The target was the large ribosomal subunit protein uL18c from Gracilaria tenuistipitata var. liui. Its binding site spanned a set of strands, a neighbouring helix and the adjoining loops, and an 89-residue minibinder met this surface mainly through helices 2 and 4. All structures and binding effects described here were computed rather than measured.

Target sequence: MKKKIRGTKNRPRLCVFRSNKHIYAQIIDDTNNKIIATSSTLVILSEQNKKISNDCHAAHKIGQNIAQKSKALGIKKVIFDRQNKIYHGRIKALAEAVREEGIEF

Starting binder sequence: QNAFEMLEEVKRELGNKDPIASGNITELIEFFEKVGAAESDEPLKKLSREALEVIIDSLEAALNFIRRRNRRARRRVRRLIRFFRRLLQ

Folding the sequences together gives this model.
């Protein structure tokens, strides 16, 4: 099988994953197989320690968080990898928050 | 050995071979540090059922991304999943 989307140190891969109870995003340098930054529903849990909503508002906050971490590390551009998910709903909300924070993709 | 130490062992066993799983494990390590679980499992026993379910979901997702040949890492992740499932009971 040929390789799919691959990120580099200067333009890493922004992977978004979704499961029943969880949405998370990772910034990945595929040339070094290194995770640069992560964010997820767990960030919201650690701040609120209460009932959470797994909706578009939560996804937007996760997008803001991963983008802010990325900018702090000097990352300006990413390659978006939605893992074959449809670009709507929570995935779209997360991606749009990342763009609003100034990350290009 | 507490859950935090098991997570750190999983991360070491993953190395740079399973980046997506390593990311999930790293995030759990950071979460455990924030809730004070680096030294003891006691803060984990006080988590809400919803938080425990998110942790289990993250571990199960990580397990799906760990290469089958990495039997030690997969076994440790399964052990962690069982630990958190018992906390829900």
């Amino acid at each position: 099988m040929k390789k799919k989307i691959r990120g580099t140190k200067n333009r890493p891969r922004l992977c978004v994953f979704r499961s029943n109870k969880h949405i998370y995003a990772q910034i990945i340098d595929d040339t070094n197989n290194k995770i640069i930054a992560t964010s997820s529903t767990l960030v919201i849990l650690s701040e609120q320690n209460k009932k959470i909503s797994n909706d578009c508002h939560a996804a937007h906050k996760i997008g803001q968080n991963i983008a802010q971490k990325s900018k702090a590390l000097g990352i300006k551009k990413v390659i978006f990898d939605r893992q074959n998910k449809i670009y709507h709903g929570r995935i779209k909300a997360l991606a749009e928050a990342v763009r609003e924070e100034g990350i290009e993709f | 050995q507490n859950a935090f130490e098991m997570l750190e062992e999983v991360k070491r066993e993953l190395g740079n071979k399973d980046p997506i799983a390593s990311g999930n494990i790293t995030e759990l390590i950071e979460f455990f540090e924030k809730v004070g679980a680096a030294e003891s499992d006691e803060p984990l026993k006080k988590l809400s059922r919803e938080a425990l379910e998110v942790i289990i979901d993250s571990l199960e997702a990580a397990l799906n991304f760990i290469r089958r040949r990495n039997r030690r890492a997969r076994r440790r992740v399964r052990r962690l999943i069982r630990f958190f499932r018992r906390l829900l009971q």

Each step was made on, and compared with, the best design so far, called the reference.

In step 1, P19→V improved predicted binding. The proline, in binder helix 2, had only grazed target Q26, N33 and I35, whereas valine rested against N33 and I35. Its branched side chain probably fitted this edge of the site better, even though binder N16 lost its contact and backbone hydrogen bond with target N33. The change was kept.

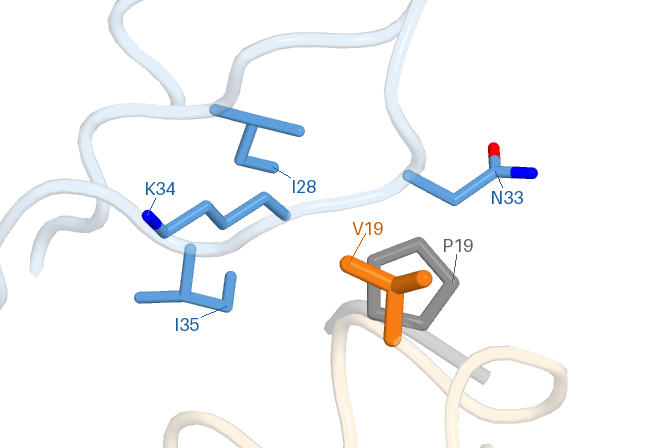
P19→V beside target I28, N33, K34 and I35, with the old side chain in gray, the new one in orange and target residues in blue. The close-ups each come from a single predicted structure, whose polar contacts are dashed; a bond that most other predictions lack is treated as absent in the text.

With E50→D in step 2, computed binding came out about equal to the reference. The glutamate in helix 4 had lain against target K51, and the shorter aspartate hardly reached K51 or I52. A salt bridge appeared between binder K34 and target E47, perhaps offsetting the loss. E50 was retained.

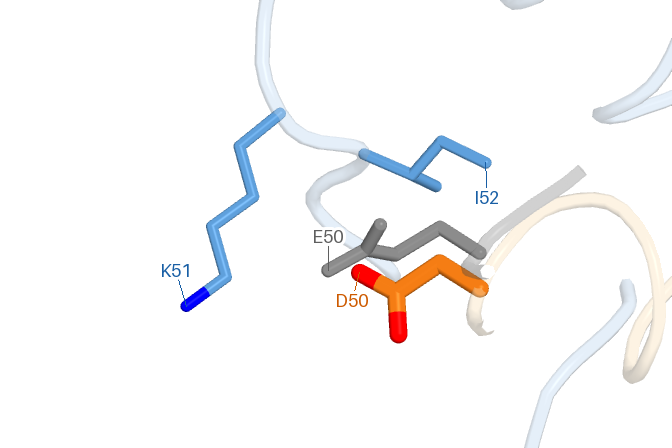
E50→D beside target K51 and I52.

When N24→F was applied in step 3, predicted binding went up. The asparagine in helix 2 had touched target Y24 and hydrogen-bonded to Q26. Phenylalanine gave up that bond but lay against both F17 and Y24 of the target, suggesting that aromatic packing repaid the loss in this background. The variant became the reference.

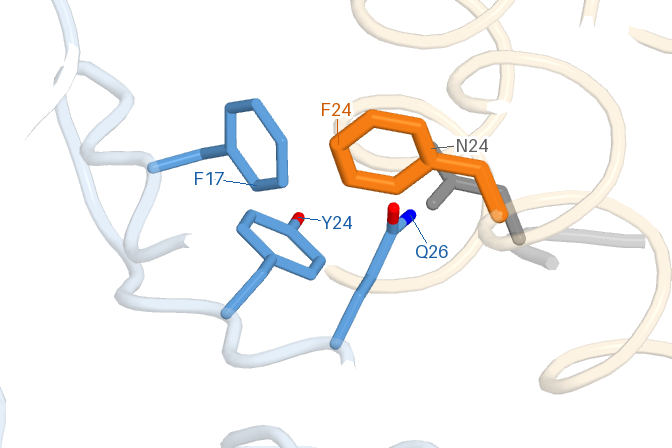
N24→F beside target F17, Y24 and Q26.

As for E53→D in step 4, modelled binding got better. The glutamate in helix 4 had formed a salt bridge with target K21. Aspartate preserved it, settled against the lysine and added a hydrogen bond to target H22. The shorter side chain seemed to place the same charge more suitably for this loop, and it was carried forward.

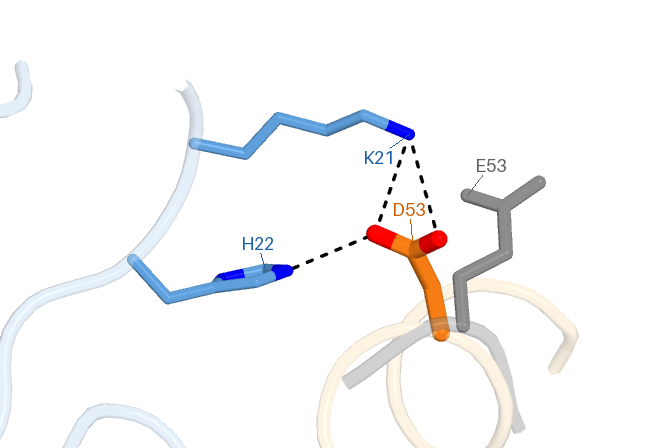
E53→D beside target K21 and H22.

In step 5, S58→W greatly impaired predicted binding. The serine in helix 4 had sat against target Y24, with side-chain and backbone hydrogen bonds to it. Tryptophan spread over target H22, Y24, S40 and L42 without those bonds. Binder D53 also lost its bond to target H22, and binder E27 its bond to the backbone of target S40. The bulky ring probably crowded a closely fitted polar region, and the change was discarded.

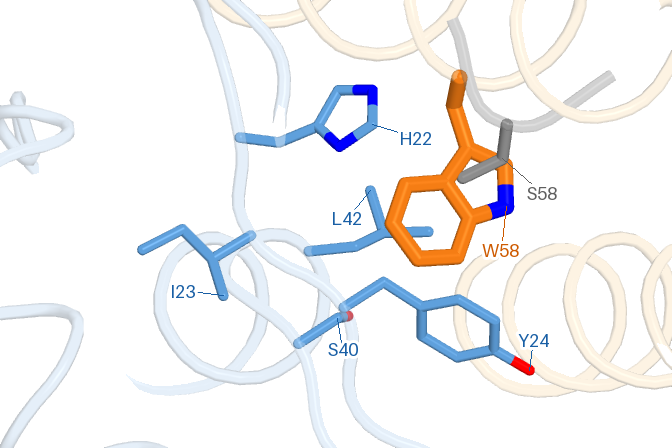
S58→W among target H22, I23, Y24, S40 and L42.

With E50→D tried on the updated reference in step 6, computed binding came out level. Here the glutamate had leaned on target L45, while aspartate only brushed L45, K51 and I52. Binder A51 gained contact with target L45, which may have compensated. The reference was unchanged.

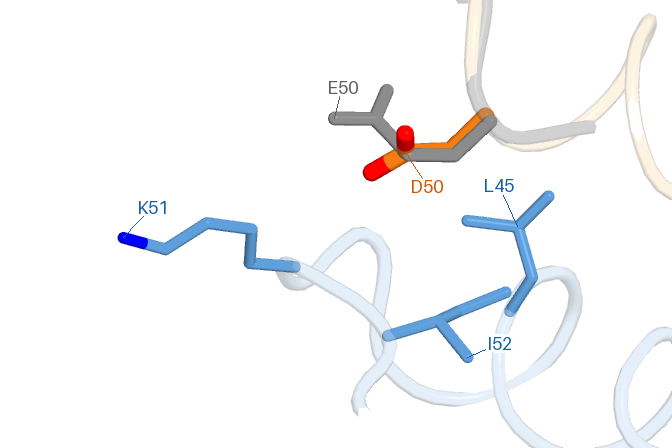
E50→D beside target L45, K51 and I52.

When F31→Y + E50→D was applied in step 7, predicted binding stayed flat. The phenylalanine in helix 2 had contacted target L42 and S46, and tyrosine kept only L42. Aspartate at binder position 50 again largely withdrew from target L45. Neither lost contact appeared essential, and the pair was not adopted.

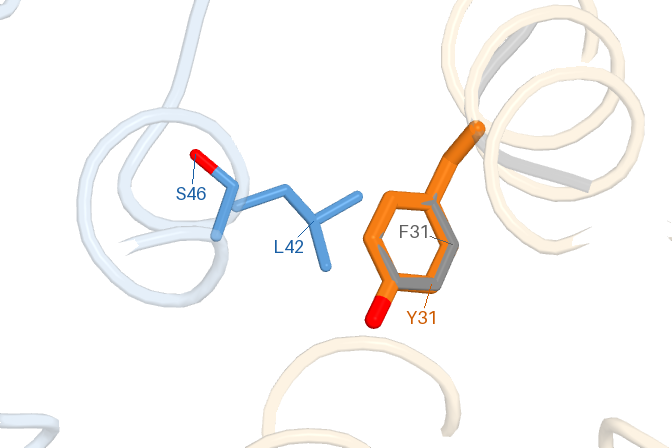
F31→Y beside target L42 and S46.

As for F24→N in step 8, modelled binding got far worse. Asparagine recovered the hydrogen bond to target Q26 and still touched Y24, but no longer reached F17. Across the interface, binder D53 lost its hydrogen bond to target H22, and binder D57 and S58 lost hydrogen bonds to target Y24. In this background the ring may have both covered target F17 and helped to seat helix 4. F24 stayed in the reference.

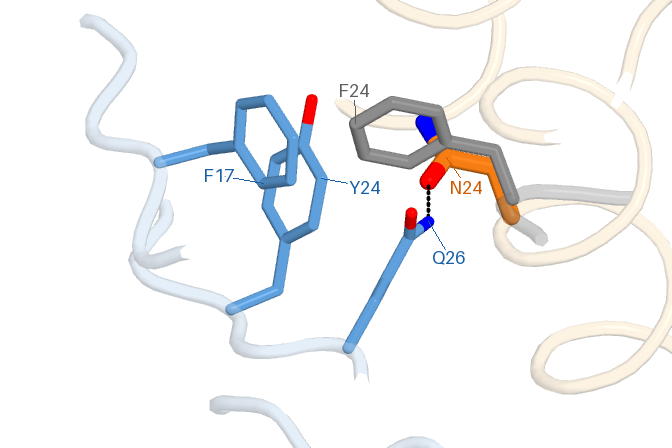
F24→N beside target F17, Y24 and Q26.

In step 9, F65→M did not move predicted binding. The phenylalanine in helix 4 had rested on target F17, whereas methionine made no lasting contact with the target. That contact may have been dispensable with binder F24 also on the same ring, or offset by new hydrogen bonds from binder E50 to the backbone of target K51 and I52. F65 was retained.

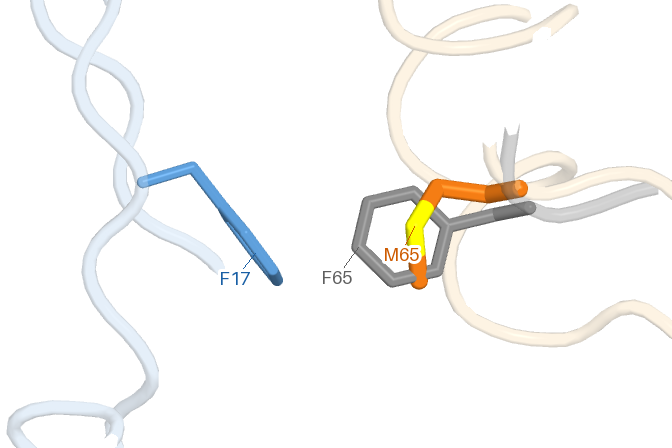
F65→M beside target F17.

With D53→W in step 10, computed binding came out weaker than for the reference. Tryptophan only skimmed target K21 and H22, giving up the salt bridge and hydrogen bond made by aspartate. A large neutral ring was apparently a poor substitute for a carboxylate next to the lysine, and the change was dropped.

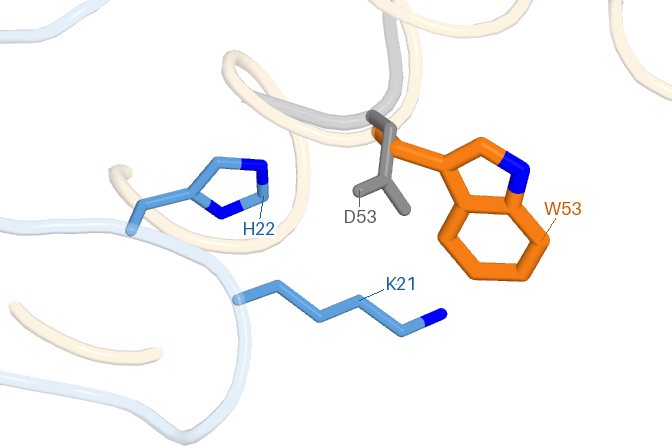
D53→W beside target K21 and H22.

When L28→M was applied in step 11, predicted binding held steady. Both side chains, in helix 2, made only glancing contact with target L42, so exchanging one hydrophobic residue for another probably altered little that the target could sense. L28 remained.

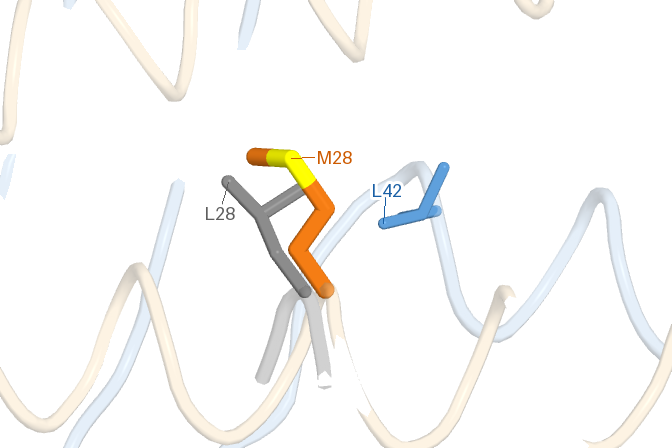
L28→M beside target L42.

As for V54→T + R69→K in step 12, modelled binding got worse. The valine in helix 4 had nestled among target H22, T41 and L42. Threonine hydrogen-bonded to H22 and contacted H22, L42 and L45, but left T41. Binder position 69, in a loop, had no persistent target contact as either arginine or lysine. A hydroxyl in a largely nonpolar niche was a plausible cause, although the two changes were not separated. Neither was kept.

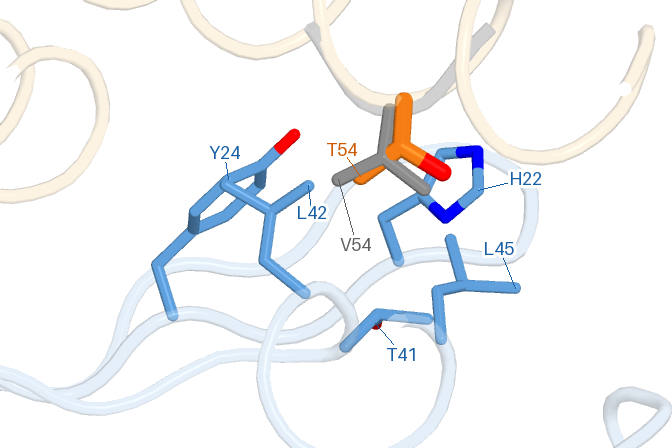
V54→T among target H22, Y24, T41, L42 and L45.

In step 13, D53→Q + V54→S impaired predicted binding. Glutamine still lay against target K21, but lacked the salt bridge and the hydrogen bond to H22. Serine touched and hydrogen-bonded to target H22 while losing the valine's contacts with T41 and L42. The missing charge, the reduced nonpolar surface or both could have been responsible, and the reference stood.

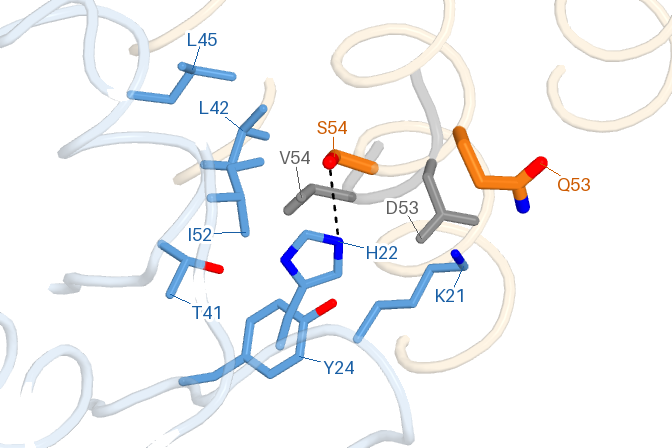
D53→Q + V54→S near target K21, H22, T41, L42 and L45.

With E5→Q in step 14, computed binding came out much the same as for the reference. This position in helix 1 made no stable contact with the target before or after, which probably explained why removing its charge mattered little. E5 was retained.

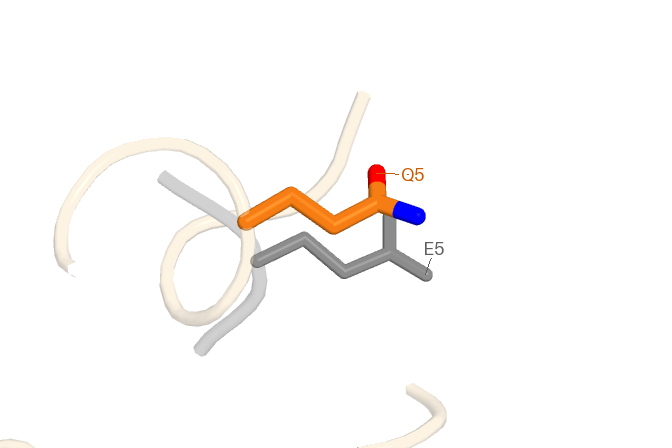
E5→Q, with no target residue close enough to be drawn.

When F24→N + F31→Y was applied in step 15, predicted binding went up slightly. Asparagine lost the ring's contact with target Y24 and hydrogen-bonded to Q26, this time staying against F17. Tyrosine kept target L42 and released S46, and binder I20 gained contact with target C15. F24→N alone had been strongly unfavorable, and F31→Y had been neutral alongside E50→D, so the small gain belonged to the pair. Holding target F17 and Q26 together may have helped, but the contacts did not show how tyrosine would allow this. Both changes were kept.

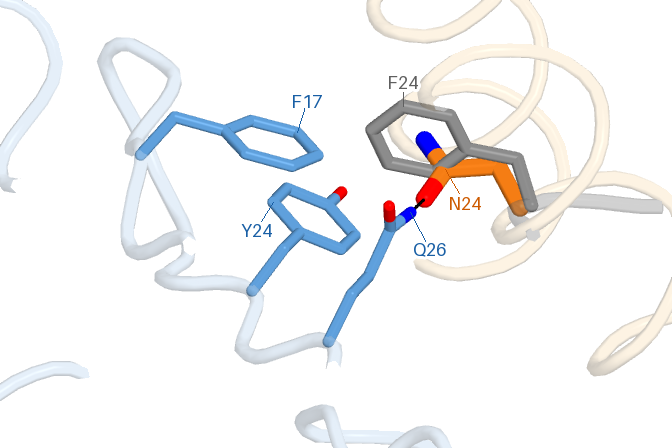
F24→N beside target F17, Y24 and Q26.

The design from step 15 was the best overall, with far better predicted binding than the start and a confidently modelled interface. Because position 24 had returned to asparagine, it differed from the start by P19→V + F31→Y + E53→D.

Final binder sequence: QNAFEMLEEVKRELGNKDVIASGNITELIEYFEKVGAAESDEPLKKLSREALDVIIDSLEAALNFIRRRNRRARRRVRRLIRFFRRLLQ

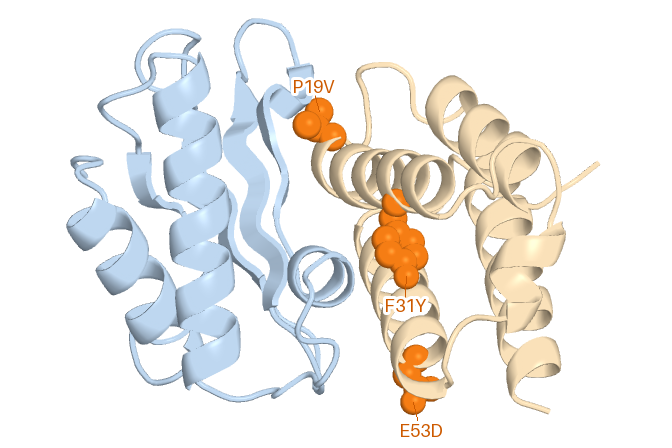
The whole final complex, with the target in pale blue, the binder in pale orange and the side chains that differ from the start as orange spheres.

Taken together, the predictions favored a binder that combined compact nonpolar contacts with well-placed polar groups. On helix 2, they preferred valine to proline at position 19, against target I28, N33 and I35. Position 24 did best when it reached target F17, either as phenylalanine or as asparagine paired with binder Y31, whose ring rested on target L42. Binder I20, against target C15 and F17, and binder E27, hydrogen-bonded to target S40, also carried the interface but were never varied.

On helix 4, the predictions favored aspartate at position 53 over glutamate or tryptophan, although its contacts with target K21 and H22 were not evident in the final model. They also favored a small hydrogen-bonding serine at 58, against target Y24, and probably a nonpolar valine at 54, among target H22, T41, L42 and L45. Binder D57, bonded to target S19 and Y24, and the closely fitted binder A51 and A61 went untested. Binder positions 5, 28, 50 and 65 tolerated the mild substitutions tried. The changes to avoid were a bulky ring at 58 or 53, asparagine at 24 without tyrosine at 31 and, on the evidence of paired changes only, a polar side chain at 54.